The target is the UPF0102 protein ADN00_15205 from Chloroflexota.

Target sequence: MKRTKQQTGRIGEQLAADFLTRQGFEIAGRNVRTSSGEIDLLARRGDLLVFVEVKTRTSTRFGFPEEAITPKKMARMMACAEEYLQNHAECDQEWRLDVISILAENSRNDPQIEWFENVFS

Starting nanobody, numbered sequentially along the chain: EVQLVESGGGLVQAGGSLGLSCSASGLTFPLVQMGWYRQAPGKQREFVARIFILGATNYADTVKGRFTISRDNAKNTVYLQMNSLKPEDTAVYYCSSRGQGGPAYWGQGTLVTVSS

Predicted starting complex, target first:
């Protein structure tokens, strides 16, 4: 059974949001638009704000491959985050960029989630 | 070892202008956000201005329109241009840096005195 790209993305984002909630985060925003692009998830835990890119795949593979974000994608993520921060004045807030990679097959396997913290360090 | 060295402080009359600079070493300057904080005698340190990695900026409400933060990545230096200075701007000004998800580093401070 094949899902659309849009359906796959929504499932992946929900799985990532549920995962972050289990890690103690509150989901402060989803699909937040900026002039530089869209932020998939915005999560908060205490004084930490995390801008999250969600990568969802449905192909069958052994484990997760080594995850790579292109320099162009990282720059876009950073531009979105800085635009958000410039317009939402919490001046002392700690923040970072994370990637959550999800392998979500349509069938019976549990989704495999890999969390890459602070990817722009 | 991370080092942040402020300069440019001094005595200036109210209504005047003063430029501060902060030279950074021991870090990958283009990959850190930079900021200025200040502490007046007997008060808590307060945020003044911040510049992010791609150049977006934040300012405290008390300095908006009067102060401008900028950075020069080729010189590993962040600047604070202070215009229309008031006696209440008198403080020790500290440069700060922070990588994402990491600790903040601080300079030793430079004194700015604004006389009435």
């Amino acid at each position: 059974m094949k899902r659309t790209k849009q359906q796959t993305g929504r499932i992946g984002e929900q799985l990532a949001a549920d995962f972050l909630t289990r890690q103690g985060f509150e989901i402060a925003g989803r699909n937040v638009r900026t002039s530089s692009g869209e932020i998939d998830l915005l999560a908060r835990r205490g004084d930490l704000l995390v801008f999250v890119e969600v990568k969802t795949r449905t192909s069958t593979r052994f484990g997760f491959p080594e995850e790579a974000i292109t320099p162009k994608k990282m720059a876009r993520m950073m531009a979105c985050a800085e635009e958000y921060l410039q317009n939402h004045a919490e001046c002392d807030q700690e923040w970072r960029l994370d990637v959550i990679s999800i392998l979500a097959e349509n069938s019976r396997n549990d989704p495999q989630i890999e969390w890459f913290e602070n990817v722009f360090s | 070892e991370v080092q942040l060295v402020e300069s440019g402080g001094g005595l200036v009359q109210a209504g005047g202008s003063l430029g501060l600079s902060c030279s950074a070493s021991g870090l990958t300057f283009p990959l850190v956000q930079m900021g200025w904080y200040r502490q007046a005698p007997g008060k808590q340190r307060e945020f003044v201005a911040r510049i992010f990695i791609l150049g977006a900026t934040n300012y405290a409400d008390t300095v908006k329109g009067r102060f401008t933060i900028s950075r020069d990545n080729a010189k590993n230096t962040v600047y604070l241009q202070m215009n229309s200075l008031k006696p209440e701007d008198t403080a020790v000004y500290y440069c700060s840096s922070r990588g994402q998800g990491g600790p903040a580093y601080w300079g030793q401070g430079t004194l700015v005195t604004v006389s009435s």

All structures and changes in binding described here come from computation, not experiment.

The first candidate carries A56H+N58L in CDR2, and predicted affinity rises. The starting nanobody has no reliable binding mode, whereas this one settles against a target helix. Its His56 hydrogen-bonds to the target's Glu82 and lies against Glu83 and Gln86, while its Leu58 grazes the target's Leu85, Gln86, Ala89 and Cys91. Histidine offers a hydrogen-bond donor that alanine lacks, but the two effects cannot be separated. This candidate becomes the parent.

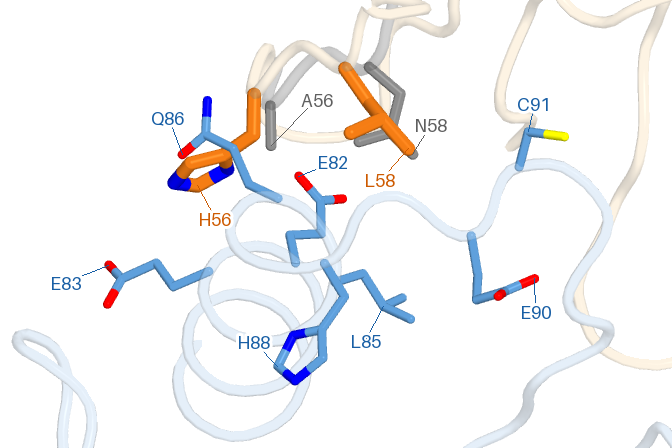
A56H+N58L near target Glu82, Glu83, Leu85, Gln86 and Cys91, with old side chains gray, new ones orange and target residues blue. In every panel, a dashed line is a polar contact in that particular model; a bond that most other predictions lack is treated as absent in the text.

With F52Y in CDR2, predicted affinity falls. The parent's Phe52 rests against the target's Glu82, Leu85 and Trp95. Tyrosine keeps the first two contacts but loses Trp95, and the salt bridge from binder Arg50 to target Asp92 also disappears. The added hydroxyl may fit poorly in this largely nonpolar site. The parent is retained.

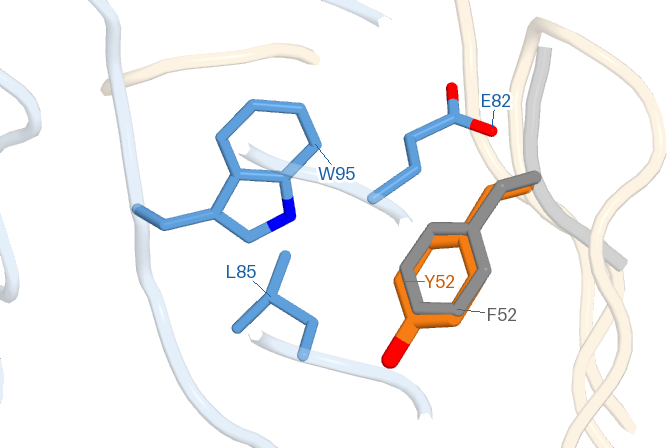
F52Y with target Glu82, Leu85 and Trp95.

F52K+G101K lowers predicted affinity sharply, and no binding mode can be assigned. One lysine replaces the ring beside the target's Leu85 and Trp95. The other replaces a CDR3 glycine that brushes the target's Glu94, Trp95, Arg96 and Asn118. Either a buried charge or crowding near that strand could be responsible.

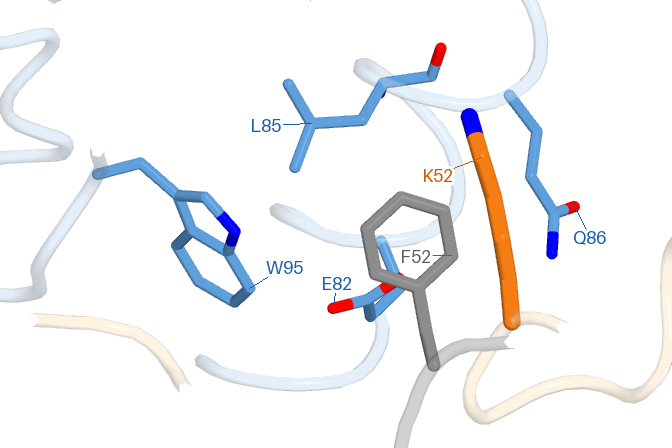
F52K with target Glu82, Leu85, Gln86 and Trp95.

Predicted affinity also falls steeply with L58F, which leaves the complex unresolved. Binder Leu58 makes only glancing contact with the end of the target helix and the following loop. A rigid ring may be too bulky there, although such light contacts do not readily explain so large a loss.

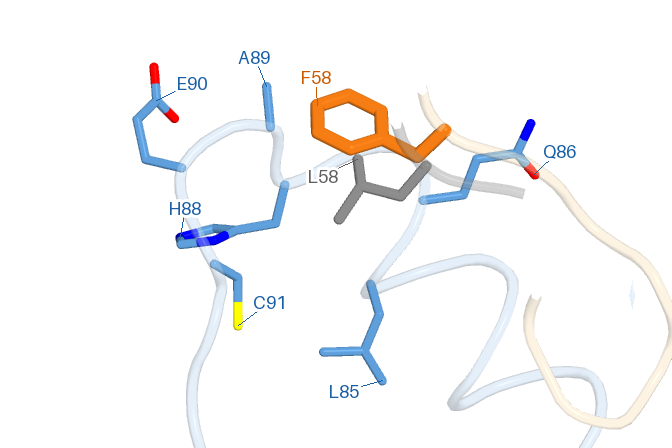
L58F with target Leu85, Gln86, Ala89 and Cys91.

For R50W+Q100Y, predicted affinity falls markedly and the placement becomes uncertain. Tryptophan cannot reproduce the salt bridge from CDR2 Arg50 to target Asp92, and it also displaces a hydrogen-bond donor to the target's Cys91 backbone. In CDR3, tyrosine replaces Gln100, which lies against the target's Trp95 and Phe120 and forms a backbone hydrogen bond to Asn118. Either substitution could account for the loss.

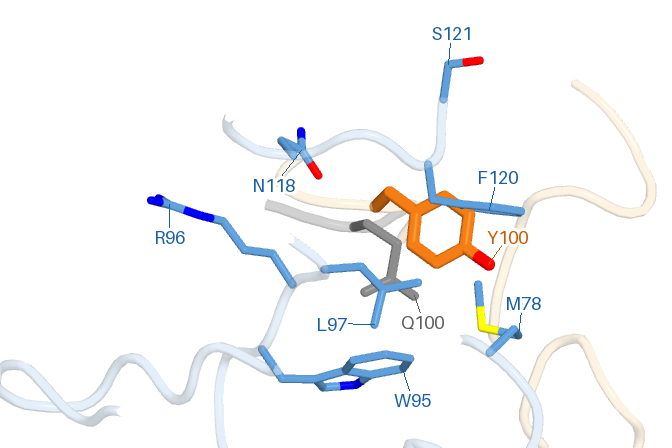
Q100Y laid onto the parent's pose, with target Met78, Trp95, Asn118 and Phe120.

L31V+Q100Y produces a large fall in predicted affinity, again without a dependable pose. In the parent, CDR1 Leu31 touches the target's Phe120, which the shorter valine might not reach. Tyr100 is shared with the preceding candidate and may be too large for its site, but it is not tested alone.

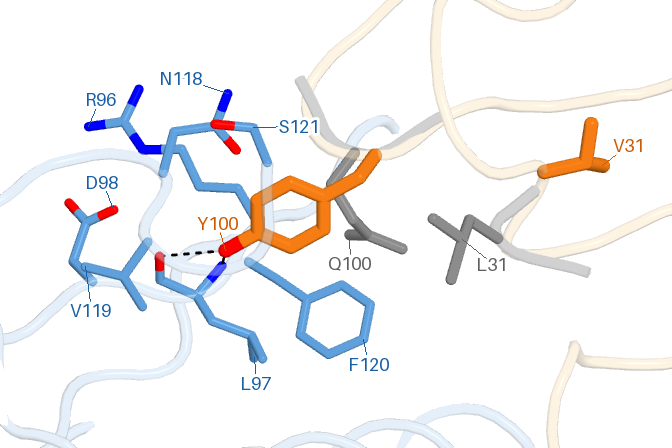
L31V+Q100Y with target Arg96, Leu97, Asn118 and Phe120.

The CDR2 substitution L54V makes predicted affinity fall sharply, and the model no longer places the nanobody reliably. Binder Leu54 covers Met78, Ala79 and Glu82 on the target helix and forms a backbone hydrogen bond to Glu82. Valine is also nonpolar, so its shorter reach and its branch next to the backbone are the likely problems.

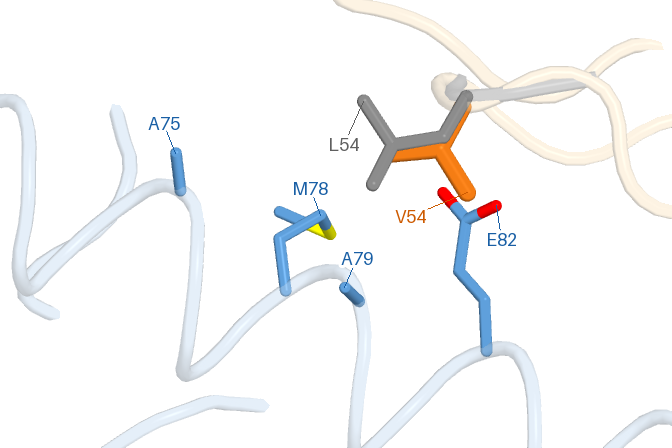
L54V laid onto the parent's pose, with target Ala75, Met78, Ala79 and Glu82.

With F52L+I53V, predicted affinity falls far below the parent's, and no clear binding mode remains. Binder Ile53 normally spans the target's Met78 and Phe120 and makes another backbone hydrogen bond to Glu82. Both substitutions shrink neighboring nonpolar side chains, which plausibly leaves the center of the interface underfilled.

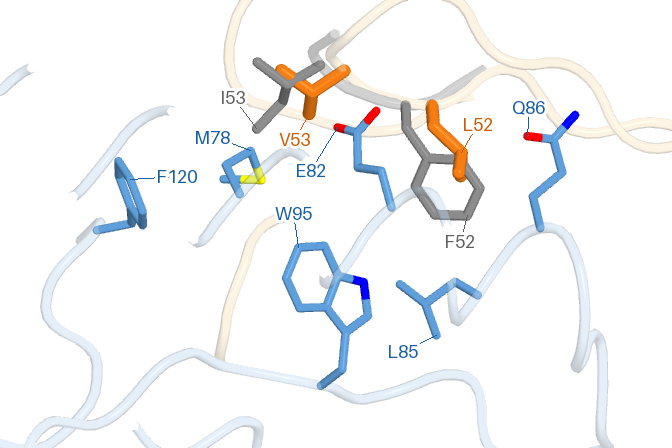
F52L+I53V with target Met78, Glu82, Leu85, Trp95 and Phe120.

R50W+G101Y likewise brings a steep fall in predicted affinity and an undefined pose. It removes the binder's charge beside target Asp92 and puts a ring where only a glycine adjoined the target's Glu94–Arg96 strand. Lost charge pairing and crowding are both possible causes.

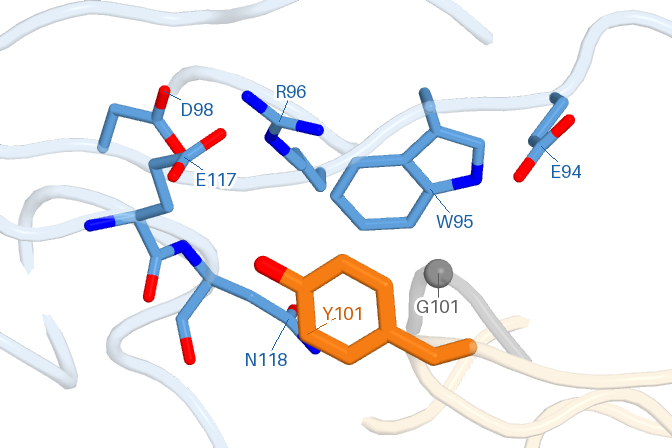
G101Y laid onto the parent's pose, with target Glu94, Trp95, Arg96 and Asn118.

Predicted affinity falls with F52L+T57V, both in CDR2. Binder Val57 preserves the backbone hydrogen bond that threonine makes to target Gln86. Binder Leu52 still meets the target's Glu82 and Leu85 but, like tyrosine, loses Trp95. That shared loss points toward position 52, although a contribution from Val57 cannot be excluded.

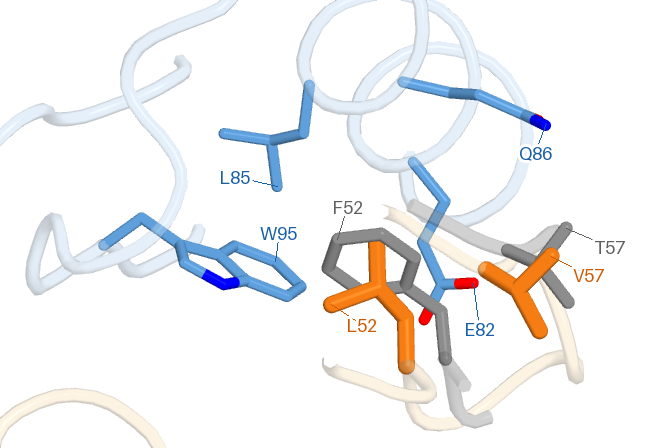
F52L+T57V with target Glu82, Leu85, Gln86 and Trp95.

F52E+L54E causes a large fall in predicted affinity, with no reliable placement. Two nonpolar binder residues that touch the target's Glu82 become acids. Charge repulsion is a likely cost, as is the loss of nonpolar cover for the target's Met78, Leu85 and Trp95.

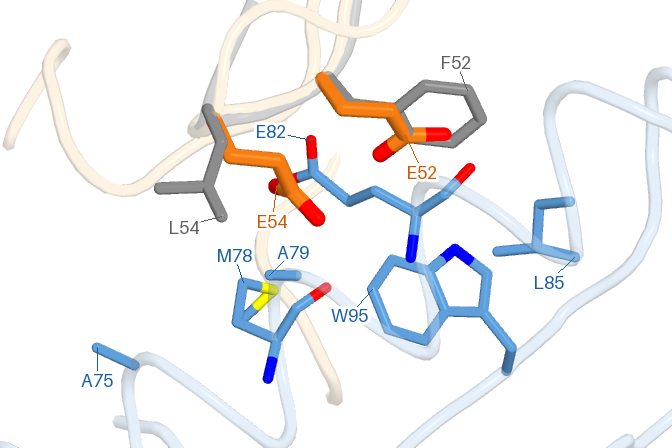
F52E+L54E laid onto the parent's pose, with target Met78, Glu82, Leu85 and Trp95.

For Q33E+L58D, predicted affinity falls heavily and the pose is lost. CDR1 Gln33 hydrogen-bonds to target Trp95, and glutamate lacks its amide donor. Aspartate puts a charge where binder Leu58 skims the target's Leu85 and Cys91. Both add negative charge facing an already acidic surface, which may disfavor association.

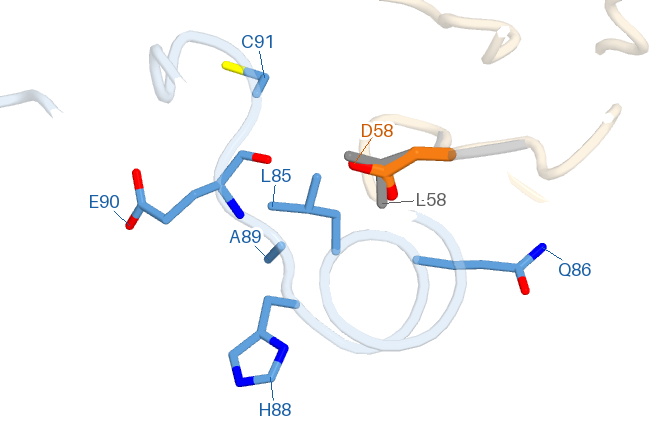
L58D laid onto the parent's pose, with target Leu85, Gln86, Ala89 and Cys91.

F52R lowers predicted affinity sharply and leaves the binding mode undetermined. Arginine could in principle pair with the target's Glu82, but it gives up the phenyl ring against Leu85 and Trp95. This site appears to value a nonpolar fit over charge complementarity. The parent remains A56H+N58L.

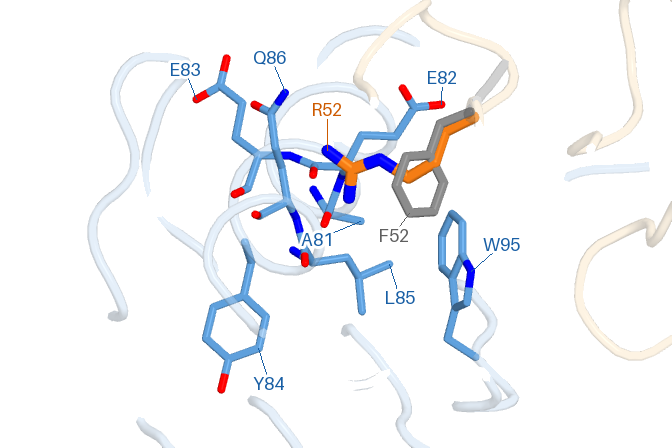
F52R laid onto the parent's pose, with target Glu82, Leu85 and Trp95.

With Q100L, predicted affinity rises substantially. Leucine keeps glutamine's contacts with the target's Trp95 and Phe120 and the backbone hydrogen bond to Asn118, and it adds Met78, Arg96 and Leu97. Binder Leu58 also settles against target Cys91. Replacing a polar amide with hydrocarbon probably suits this mostly hydrophobic pocket. The candidate becomes the new parent.

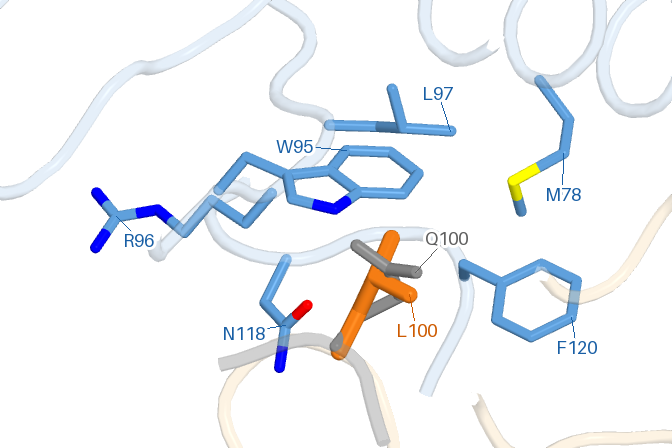
Q100L with target Met78, Trp95, Arg96, Leu97, Asn118 and Phe120.

L100N makes predicted affinity fall steeply, and no dependable complex emerges. Asparagine resembles leucine in size, but its amide would face the target's Met78, Trp95, Leu97 and Phe120. Burying a polar group there is probably costly, and asparagine has less hydrocarbon to offset that cost than the original glutamine.

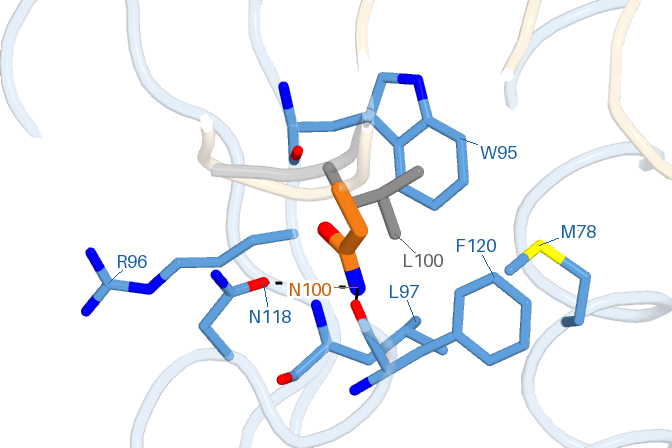
L100N with target Met78, Trp95, Leu97 and Phe120.

Predicted affinity falls sharply with G99S+L100A, although the nanobody stays in place. Of leucine's target contacts, Ala100 retains only Trp95, and the backbone hydrogen bond to Asn118 is gone. Binder Leu58 loses its close fit to target Cys91, while binder Gly101 gains a main-chain hydrogen bond with target Trp95. Binder position 99 has no steady contact as either residue, so any effect of serine is probably on the shape of CDR3. The Leu100 parent is kept.

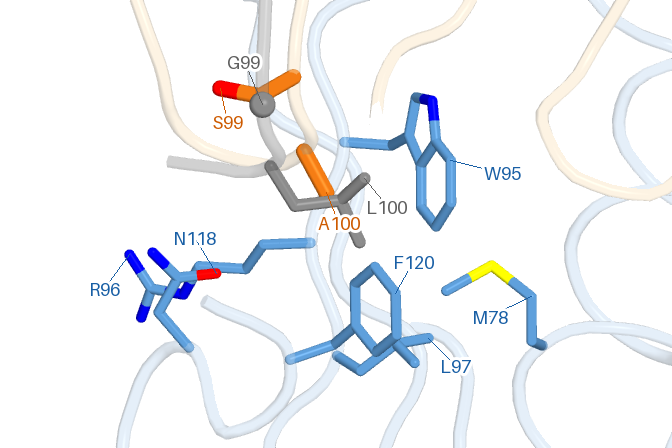
G99S+L100A with target Met78, Trp95, Leu97, Asn118 and Phe120.

With F29S+L100A, predicted affinity rises. Ala100 gives up leucine's pocket contacts but keeps the backbone hydrogen bond to target Asn118. CDR1 position 29 makes no steady contact before or after, yet binder Pro30 now meets target Phe120, and binder Val32 meets both Trp95 and Phe120. Binder Gln33 loses its packing against target Trp95, as does binder Phe47 against target Cys91 and Asp92.

Removing Phe29 may let CDR1 shift and cover the aromatic surface that leucine vacates. The contrast with G99S+L100A shows that the accompanying substitution matters, but neither Ser29 nor Ala100 is isolated. This candidate becomes the parent.

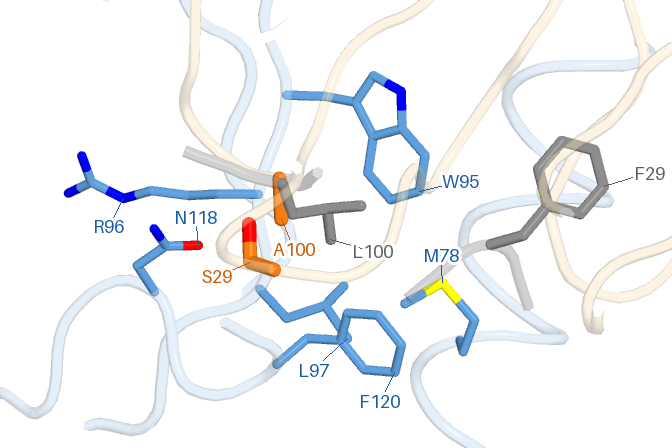
F29S+L100A with target Met78, Trp95, Leu97, Asn118 and Phe120.

H56I+A100M lowers predicted affinity. Binder Met100 refills the pocket, touching the target's Met78, Trp95, Arg96, Leu97 and Phe120, and keeps the bond to Asn118. Binder Ile56 still lies against the target's Glu82, Glu83 and Gln86 but cannot make histidine's hydrogen bond to Glu82, and binder Ile53 loses target Phe120. The missing bond or crowding by methionine may outweigh the added contacts. The parent is retained.

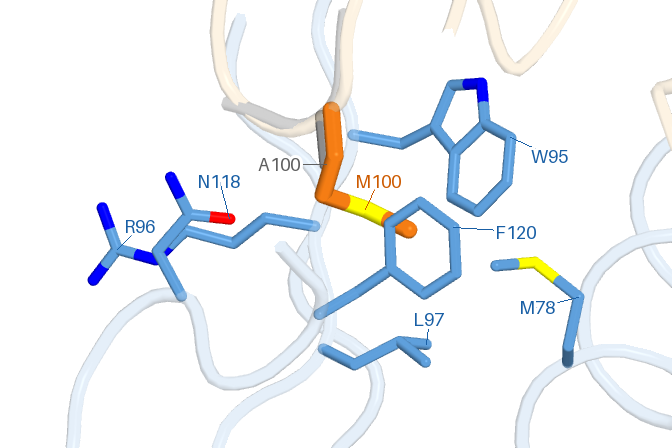
A100M with target Met78, Trp95, Arg96, Leu97 and Phe120.

The best design overall carries F29S+A56H+N58L+Q100A relative to the start. Its predicted affinity is far higher, and its interface is modelled with confidence.

Final sequence: EVQLVESGGGLVQAGGSLGLSCSASGLTSPLVQMGWYRQAPGKQREFVARIFILGHTLYADTVKGRFTISRDNAKNTVYLQMNSLKPEDTAVYYCSSRGAGGPAYWGQGTLVTVSS

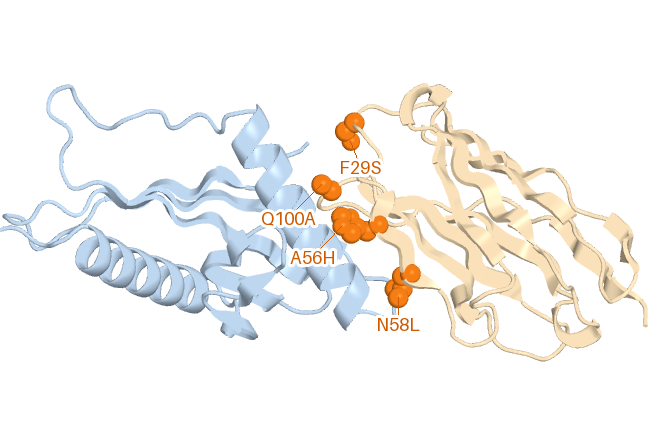
The final complex, with the target pale blue, the binder pale orange and side chains that differ from the start as orange spheres.

The predictions favor a binder that covers the target's nonpolar patch of Met78, Leu85, Trp95 and Phe120 and hydrogen-bonds along its edges. CDR2 holds the helix with phenylalanine at 52, full-length aliphatic side chains at 53 and 54, and histidine at 56 bonding to target Glu82. Backbone hydrogen bonds run from binder positions 53 and 54 to target Glu82, and from 57 to Gln86. Leucine is the best-supported residue at binder position 58, although it makes no steady contact in the final model.

The target's Trp95 and Phe120 favor nonpolar cover, supplied either by binder Leu100 or, in the Ser29 and Ala100 design, by Pro30 and Val32. In that design, binder Ala100 and Gly101 make backbone hydrogen bonds to target Asn118 and Trp95, respectively. Target Asp92 is met by basic and polar partners: binder Arg98 forms the salt bridge, Arg50 lies alongside, and Gln33 hydrogen-bonds to both Asp92 and Trp95.

Single substitutions argue against tyrosine or arginine at binder position 52, valine at 54, phenylalanine at 58 and asparagine at 100. Paired substitutions suggest, less firmly, avoiding added acids, tryptophan at 50, serine at 99, tyrosine at 100 and large side chains at 101.